Side-chain substitutions in a minibinder for a KOW motif-containing protein

The target is a KOW motif-containing protein from Chloroflexota.

Target sequence: MISMESPRFYPGSVTFTALATIRRERRLPLPGKVRVRRGETVEATTVLATAEQPMGVVIVDLARPLRVPPERALAYLRRKPGTSVRAQEVLAARRTLLGLRTLRVRSPVDGEVVAAGGGRVIIRTGARTLEVRAGFPGVVVEVIPQYGAILEATGALIQAFWSSGSDFSGVLRVVTSGAEPLRARVLDPMVQGTIVVGGGWIEPSALEQAERLQVRGMIAGSVEVSLLPRLRELSFPVILTEGFGRLPMHPGIFRIFSLYQGREAFILHPPADPDGTPGRPEIVIPVPTENPPPPEPTGEVVLQPGLHVRLLREPHRGRTGTVLRVLPDPQVLESGLRMWCAEIRLDGEERPVRVPVYNVEVLRS

Starting binder sequence: MTKEEKKAYREKLEKMSIEELEEMGDNPDNYSKDEVEIIFNVLVDKLEDYYQKGKVNSLDQYFLEYGSGLTKLSKKLQEQ

A model of the two together, with the target as the first chain:
Amino acid sequence: MISMESPRFYPGSVTFTALATIRRERRLPLPGKVRVRRGETVEATTVLATAEQPMGVVIVDLARPLRVPPERALAYLRRKPGTSVRAQEVLAARRTLLGLRTLRVRSPVDGEVVAAGGGRVIIRTGARTLEVRAGFPGVVVEVIPQYGAILEATGALIQAFWSSGSDFSGVLRVVTSGAEPLRARVLDPMVQGTIVVGGGWIEPSALEQAERLQVRGMIAGSVEVSLLPRLRELSFPVILTEGFGRLPMHPGIFRIFSLYQGREAFILHPPADPDGTPGRPEIVIPVPTENPPPPEPTGEVVLQPGLHVRLLREPHRGRTGTVLRVLPDPQVLESGLRMWCAEIRLDGEERPVRVPVYNVEVLRS
Amino acid sequence: MTKEEKKAYREKLEKMSIEELEEMGDNPDNYSKDEVEIIFNVLVDKLEDYYQKGKVNSLDQYFLEYGSGLTKLSKKLQEQ
Repeated sequence: MISMESPRFYPGSVTFTALATIRRERRLPLPGKVRVRRGETVEATTVLATAEQPMGVVIVDLARPLRVPPERALAYLRRKPGTSVRAQEVLAARRTLLGLRTLRVRSPVDGEVVAAGGGRVIIRTGARTLEVRAGFPGVVVEVIPQYGAILEATGALIQAFWSSGSDFSGVLRVVTSGAEPLRARVLDPMVQGTIVVGGGWIEPSALEQAERLQVRGMIAGSVEVSLLPRLRELSFPVILTEGFGRLPMHPGIFRIFSLYQGREAFILHPPADPDGTPGRPEIVIPVPTENPPPPEPTGEVVLQPGLHVRLLREPHRGRTGTVLRVLPDPQVLESGLRMWCAEIRLDGEERPVRVPVYNVEVLRS
Repeated sequence: MTKEEKKAYREKLEKMSIEELEEMGDNPDNYSKDEVEIIFNVLVDKLEDYYQKGKVNSLDQYFLEYGSGLTKLSKKLQEQ
């Protein structure tokens, strides 16, 4: 089927900016109570909202332990529906042997009695308290009733590729001067308790040294995928800006970390998009400003000439360049597949390359 | 109710779905105390069977979707 008009393509995008107005929605996965108000200044650890998550239901037999027919067991119930119980609390009791012995049935769990009858008690087991915290310092600009808040901060924003852990924060320490691999020898005791930043890929020796020195975390361009099991075992999180392999950190991202060396960074893990696209880990570096900076770029990006892009597949994987044009008709590749393509002028090269449009990712800075 | 009447009523209810029994439970005043107890027991037996057959992760879902009938039957059984 040939279209009468060229289609528009909406590639994925990655933002990295040294200074923007950043807004992030922070919300519970289920309804709860909001603990903050519009206009309130919050710290990363501030609880924005809480909820109770039900854990399950337990059915407890009364009749057999009380040695009565089921239809009579309700008469011995001591915890009525609607009441809370703790584990080992008496649910029902019956005196036997002319009062010489008391048969007792105890709750196996903490919970709430929700129904009783037919010789049984139904207990909704306890709930755990869920919290959503701010994750970074900022101001509440909107309350999301029952769920949380939208926070605003000014500073740097970097969208990374992958994270081994959950939200965290710490002081940045840049340990390379450029894109050289991150090796053990650049890690001295001064990195203890910091988020170590290297401009290249992580060598295995650096992981071992970082753990010995008790770093708070590590940010780099990439790491070989073979090290993934080791990353899961580390006592600290690892953030990769580029992906897996031997890909250096994008120079623009490295410049942001270099600019803000010594500042505290806050790593956030947004949920996946509704279409199943994984959420990117995000690095927020708050920067005080007198004048509000422009808002971060948002929304979909139409692939078009002039955009700065990164190539996602071999032979140019990890290379960056500028879109020269999106070809008006599908092209037949060596594989025999007919695909829409773009012409990209790779940084530092004169002759453009032709790649499938689905192999590019827009870099927004 | 006689013993034979209770047995026949229970057999009738055992053929019904959980959804049908929950709808009956939503209106417990339509039934005698004997009937309410039998409806409650059949519902709990179906829940327990559902649980033992490895569907335990759906018990929270059950109370979100259906549990009002069971709770109302329980409340009716508590009244003097």

All structures and outcomes here are computed by a model, not measured in an experiment.

The first step, p.Lys15Asn/p.Ser74Ala, is predicted to leave the binder holding the target less tightly, so the starting sequence remains the working design. Binder Lys15, in helix 1, has no stable contact, whereas Ser74, in helix 5, rests against target Ala115 and hydrogen-bonds to the Ala116 backbone. Alanine lacks the hydroxyl, a plausible cost, but the variant cannot be placed reliably.

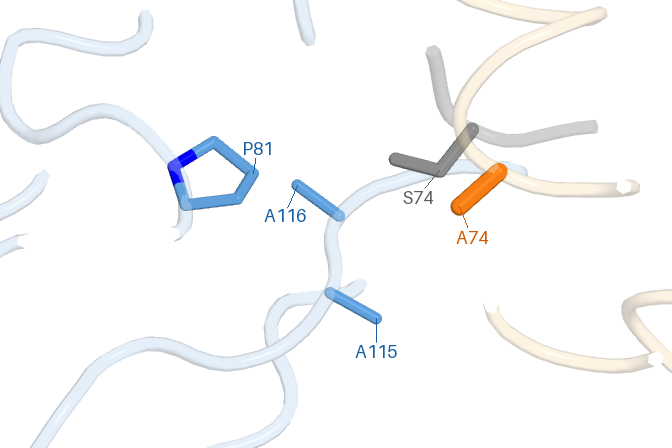
The substitution p.Ser74Ala, with the old side chain gray, the new one orange, and target Pro81, Ala115 and Ala116 blue. The close-ups each come from a single predicted structure, whose polar contacts are dashed; the text follows the consensus of the predictions, so the two can differ.

With p.Leu59Met/p.Ser74Trp/p.Leu77Met, predicted affinity decreases, and the substitutions are dropped. Beforehand, binder Leu59, in helix 4, meets target Val57, while binder Leu77, in helix 5, only grazes the target. No dependable pose emerges, although replacing the small, hydrogen-bonding Ser74 with a bulky ring may contribute.

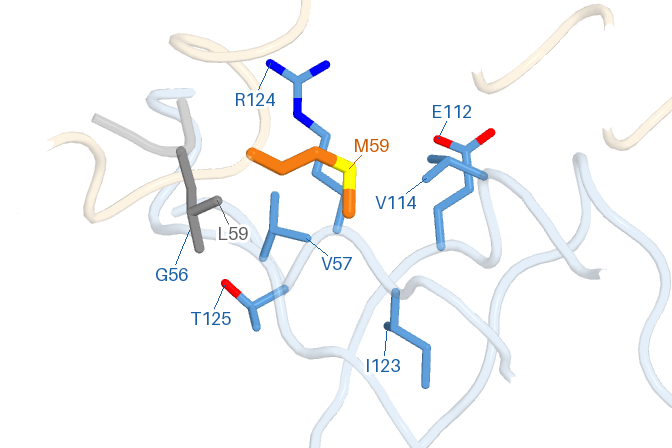
The substitution p.Leu59Met, laid onto the earlier pose, near target Val57, Val114 and Arg124.

With p.Val44Leu/p.Thr71Lys applied, modelled binding is enhanced, and this becomes the working design. In binder helix 3, Val44 touches only target Arg120; leucine also reaches the hydrophobic Ile59 and Ile122. Binder Glu37 and Asp60 gain hydrogen bonds to the target backbone at Gly118 and Gly56, respectively. These gains presumably outweigh placing Lys71, in helix 5, near the like charge of target Arg124.

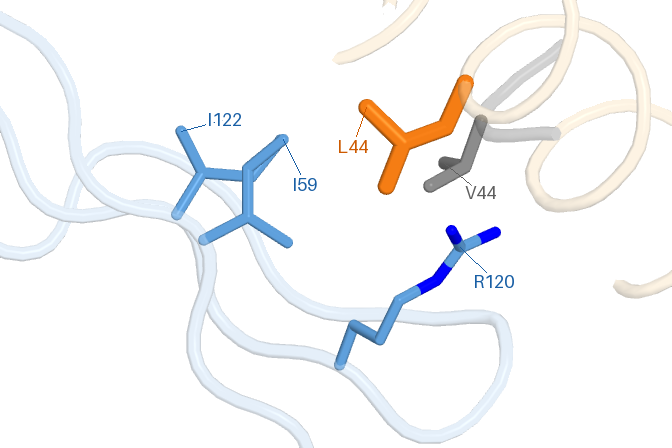
The substitution p.Val44Leu with target Ile59, Arg120 and Ile122.

The prediction for p.Lys71Leu/p.Gln78Met is that binding goes up, and both are kept. Binder Leu71 brushes target Val114 and Ala115 and removes the positive charge beside Arg124. Further along helix 5, Met78 retains glutamine's contacts with target Leu74 and Pro81 and adds target Leu77. Binder Asp60 gains a salt bridge to target Arg124, though both recently gained hydrogen bonds disappear. Reduced repulsion and better hydrophobic matching could each help.

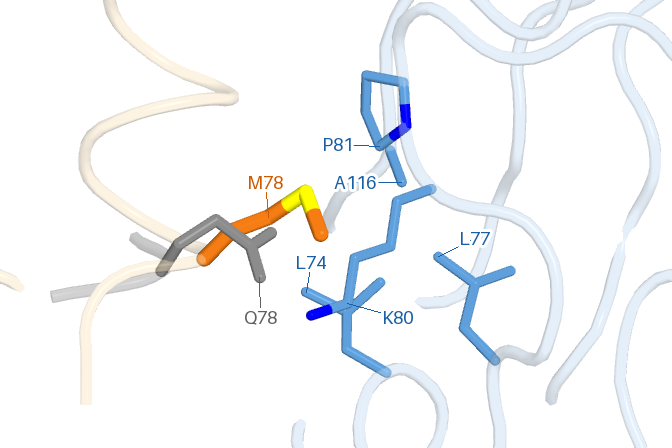
The substitution p.Gln78Met near target Leu74, Leu77 and Pro81, with the old binder laid onto the new pose.

If we introduce p.Leu70Asp/p.Leu71Trp, we expect much looser binding, and the pair is set aside. Binder Leu70, in helix 5, ordinarily lies against target Ile122, a poor partner for a carboxylate. Neither new residue holds a lasting contact, and the binder adopts a different pose.

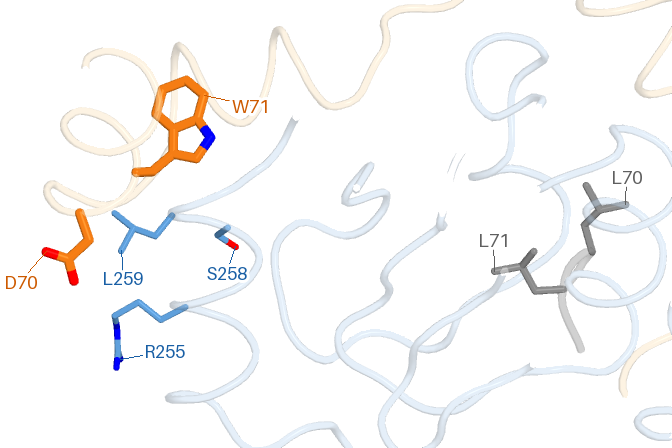
The substitutions p.Leu70Asp/p.Leu71Trp with target Arg255, Ser258 and Leu259, the old binder laid onto the new pose.

Against the working design, p.Phe40Arg/p.Asp60Asn/p.Leu77Ala is predicted to make a far poorer binder and is discarded. Binder Phe40, in helix 3, covers target Ala116 and Gly117; arginine meets only Gly117, perhaps because a flat ring suits these small residues better. Binder Asn60 also forfeits the salt bridge, Ala77 loses a marginal contact, and the pose shifts, so the cause cannot be isolated.

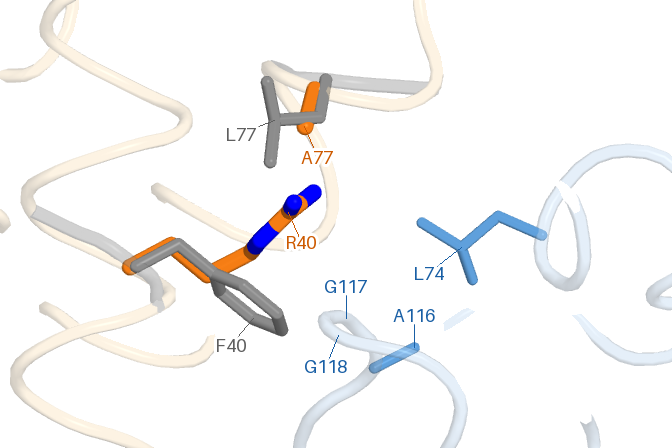
The substitutions p.Phe40Arg/p.Leu77Ala with target Leu74, Ala116 and Gly117, the old binder laid onto the new pose.

In the model, p.Leu59Ser/p.Leu71Phe/p.Leu77Phe leaves the binder holding on much less tightly, and the working design stands. Binder Leu59 spans target Val57, Ile122 and Arg124, a surface that small, polar serine probably cannot cover. The two new rings may also fit poorly, but there is no trustworthy pose to inspect.

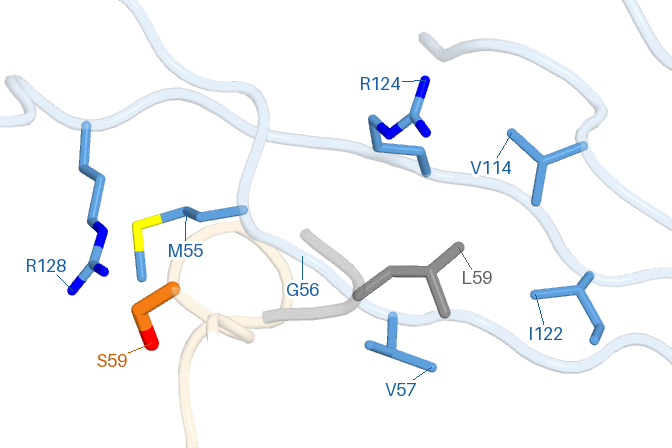
The substitution p.Leu59Ser, laid onto the earlier pose, near target Val57, Ile122 and Arg124.

In the event of p.Asn41Ser/p.Asp60Phe, computed affinity stays about the same, and the pair is not adopted. In binder helix 3, Ser41 replaces glancing contacts with a hydrogen bond from its backbone to target Arg120. Binder Phe60 trades the salt bridge for packing along the target loop from Pro54 to Val57. Gains and losses, here and elsewhere, seem to cancel.

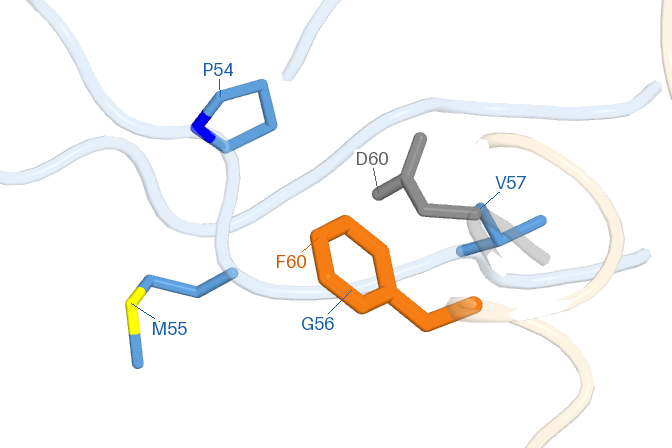
The substitution p.Asp60Phe beside target Pro54 through Val57, with the old binder laid onto the new pose.

With p.Val36Ala/p.Glu37Asp/p.Leu44Val applied to helix 3, predicted binding is enhanced, and all three are carried forward. Binder Glu37 lies near the like-charged target Glu71; the shorter aspartate instead hydrogen-bonds to the Gly118 backbone, a plausible but unisolated source of the gain. Binder position 36 makes no stable contact either way. Val44 now reaches the same three target residues as leucine, so the longer chain appears unnecessary.

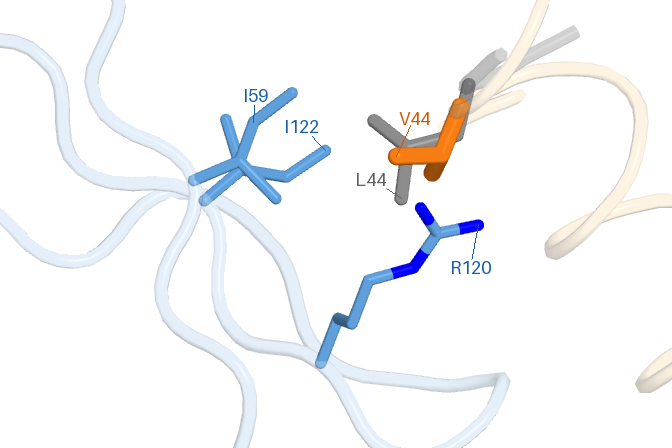
The substitution p.Leu44Val with target Ile59, Arg120 and Ile122.

For p.Leu59Phe/p.Asp60Arg, computed binding is sharply down, and neither is kept. Binder Phe59 preserves leucine's contacts and adds target Val114, but Arg60 loses the salt bridge to target Arg124 and finds no other partner. Since phenylalanine was tolerated at position 60, the trouble may be charge reversal or losing the bridge without compensation, though Phe59 cannot be excluded.

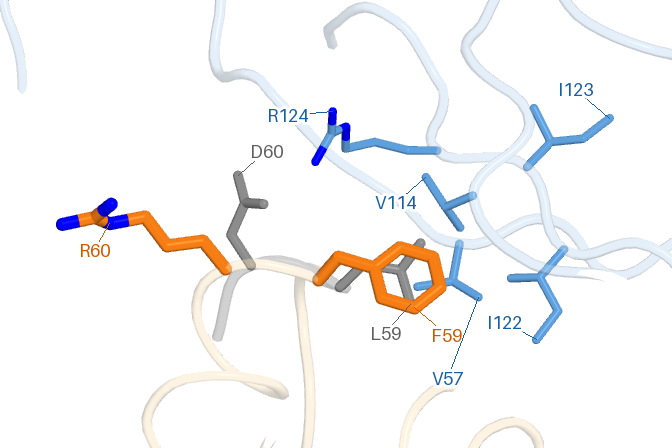
The substitutions p.Leu59Phe/p.Asp60Arg with target Val57, Val114, Ile122 and Arg124.

If we introduce p.Asn41Ser/p.Asn57Gln, we expect tighter binding, and both join the working design. Binder Ser41 keeps the hydrogen bonding that asparagine now has with target Arg120, while giving up packing against Gly118. In a binder loop, position 57 shifts its faint contact from target Gly56 to Pro54. These contacts do not explain the improvement.

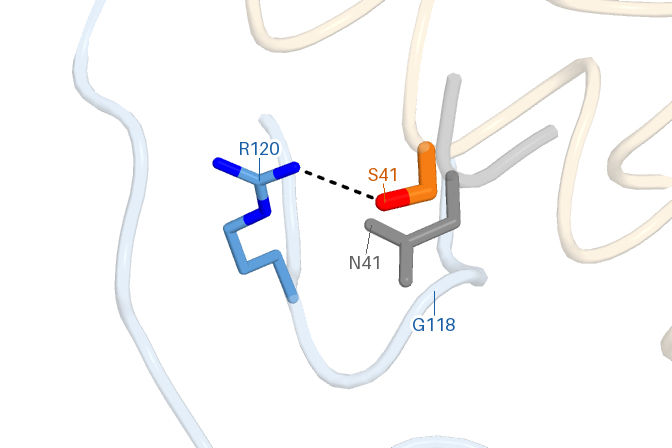
The substitution p.Asn41Ser with target Gly118 and Arg120.

Against the working design, p.Asp37Met/p.Tyr51Trp/p.Leu70Glu is predicted to give a much poorer binder and is rejected. Binder Tyr51, in helix 3, hydrogen-bonds to the target Met55 backbone and leans on Val57. The variant removes its hydroxyl and the Asp37 carboxylate, and again puts a charge at position 70. Any of these could matter, and the pose is too uncertain to distinguish them.

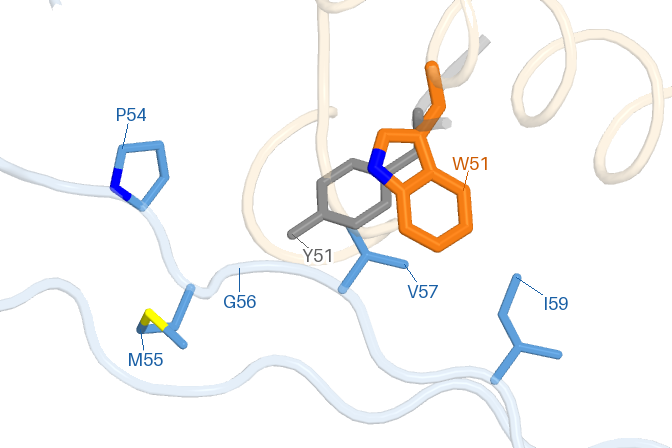
The substitution p.Tyr51Trp, laid onto the earlier pose, near target Met55, Val57 and Ile59.

The pair p.Asp37Tyr/p.Tyr51Ile is expected to leave the binder attached far less tightly, and is dropped. Binder Tyr37 contacts target Pro70, Glu71 and Gly118, exchanging the hydrogen bond to the Gly118 backbone for one to that of Glu71. Binder Ile51 still meets target Val57 but loses the bond to Met55, and binder Lys6 loses its salt bridge to target Glu71. The added packing apparently cannot replace these polar interactions.

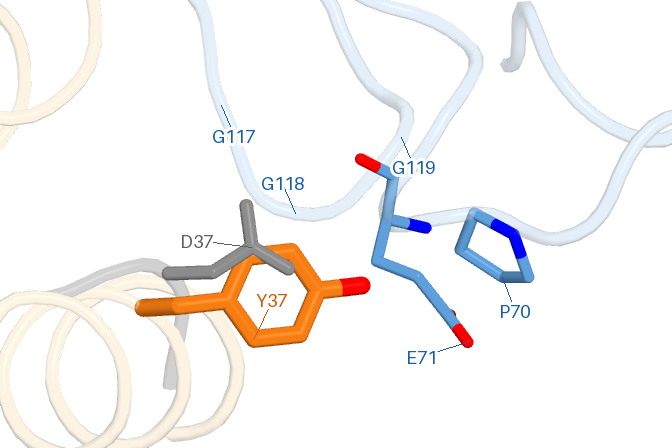
The substitution p.Asp37Tyr with target Pro70, Glu71 and Gly118.

In the event of p.Leu59Trp/p.Ser74Met, predicted affinity falls steeply, so the working design is unchanged. Binder Leu59 nestles among target Val57, Val114, Ile122 and Arg124, where tryptophan may be too large. Methionine cannot reproduce the Ser74 hydrogen bond to target Ala116. Without a credible pose, both explanations remain tentative.

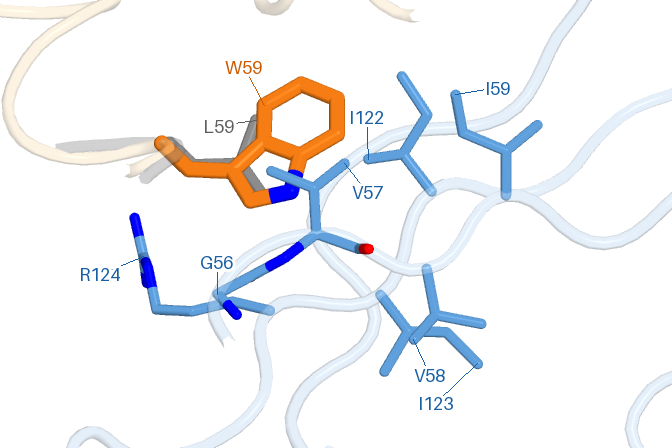
The substitution p.Leu59Trp, laid onto the earlier pose, near target Val57, Ile122 and Arg124.

With p.Asp45Glu/p.Phe63Glu applied, modelled binding is reduced, and the pair is not retained. In binder helix 3, Glu45 preserves the salt bridge to target Arg120 and adds packing. In helix 4, Phe63 only skims target Arg124, and glutamate makes no lasting contact. The contacts explain little, although the ring might support the binder's own fold.

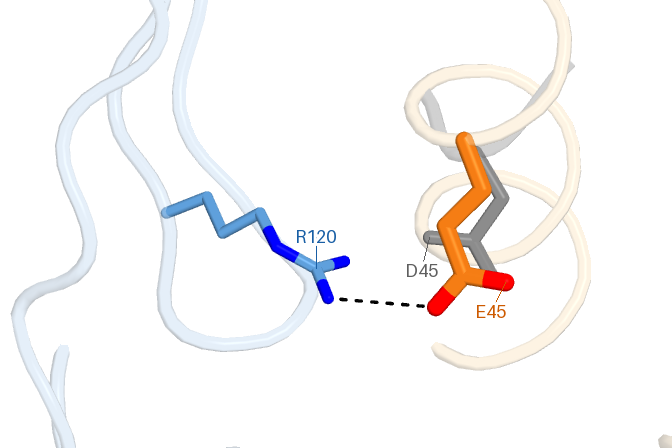
The substitution p.Asp45Glu with target Arg120.

The best design overall carries p.Val36Ala/p.Glu37Asp/p.Asn41Ser/p.Asn57Gln/p.Thr71Leu/p.Gln78Met. It is predicted to bind far better than the starting design, through a confidently modelled interface.

Final binder sequence: MTKEEKKAYREKLEKMSIEELEEMGDNPDNYSKDEADIIFSVLVDKLEDYYQKGKVQSLDQYFLEYGSGLLKLSKKLMEQ

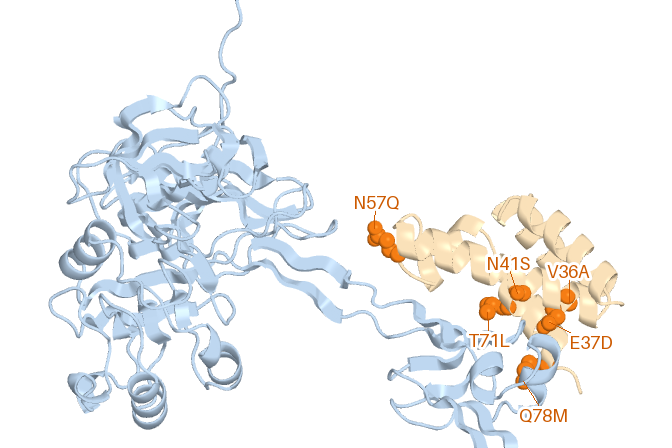
The whole final complex, with the target pale blue, the binder pale orange, and side chains that differ from the start as orange spheres.

The predictions favor a binder that covers target Val57, Ile59, Val114 and Ile122 with moderately sized aliphatic side chains, here Val44, Leu59, Leu70 and Leu71. Binder Phe40 lays a ring across target Ala115 to Gly117, and binder Met78 offers a flexible nonpolar chain to target Leu74, Leu77 and Pro81.

Around this packing, they favor hydrogen bonds to the target backbone from binder Asp37, Tyr51 and Ser74, and a small polar residue at binder position 41 beside target Arg120. Acids at binder positions 45 and 60 pair with target Arg120 and Arg124, although aromatic packing appears an acceptable alternative at 60, and binder Lys6 pairs with target Glu71.

The predictions disfavor variants that replace binder Leu59, Tyr51 or Ser74, put an acid at 63 or 70, or put arginine at 40 or 60. Because every step combines substitutions, these preferences are inferences, best supported where different replacements at one position share an outcome.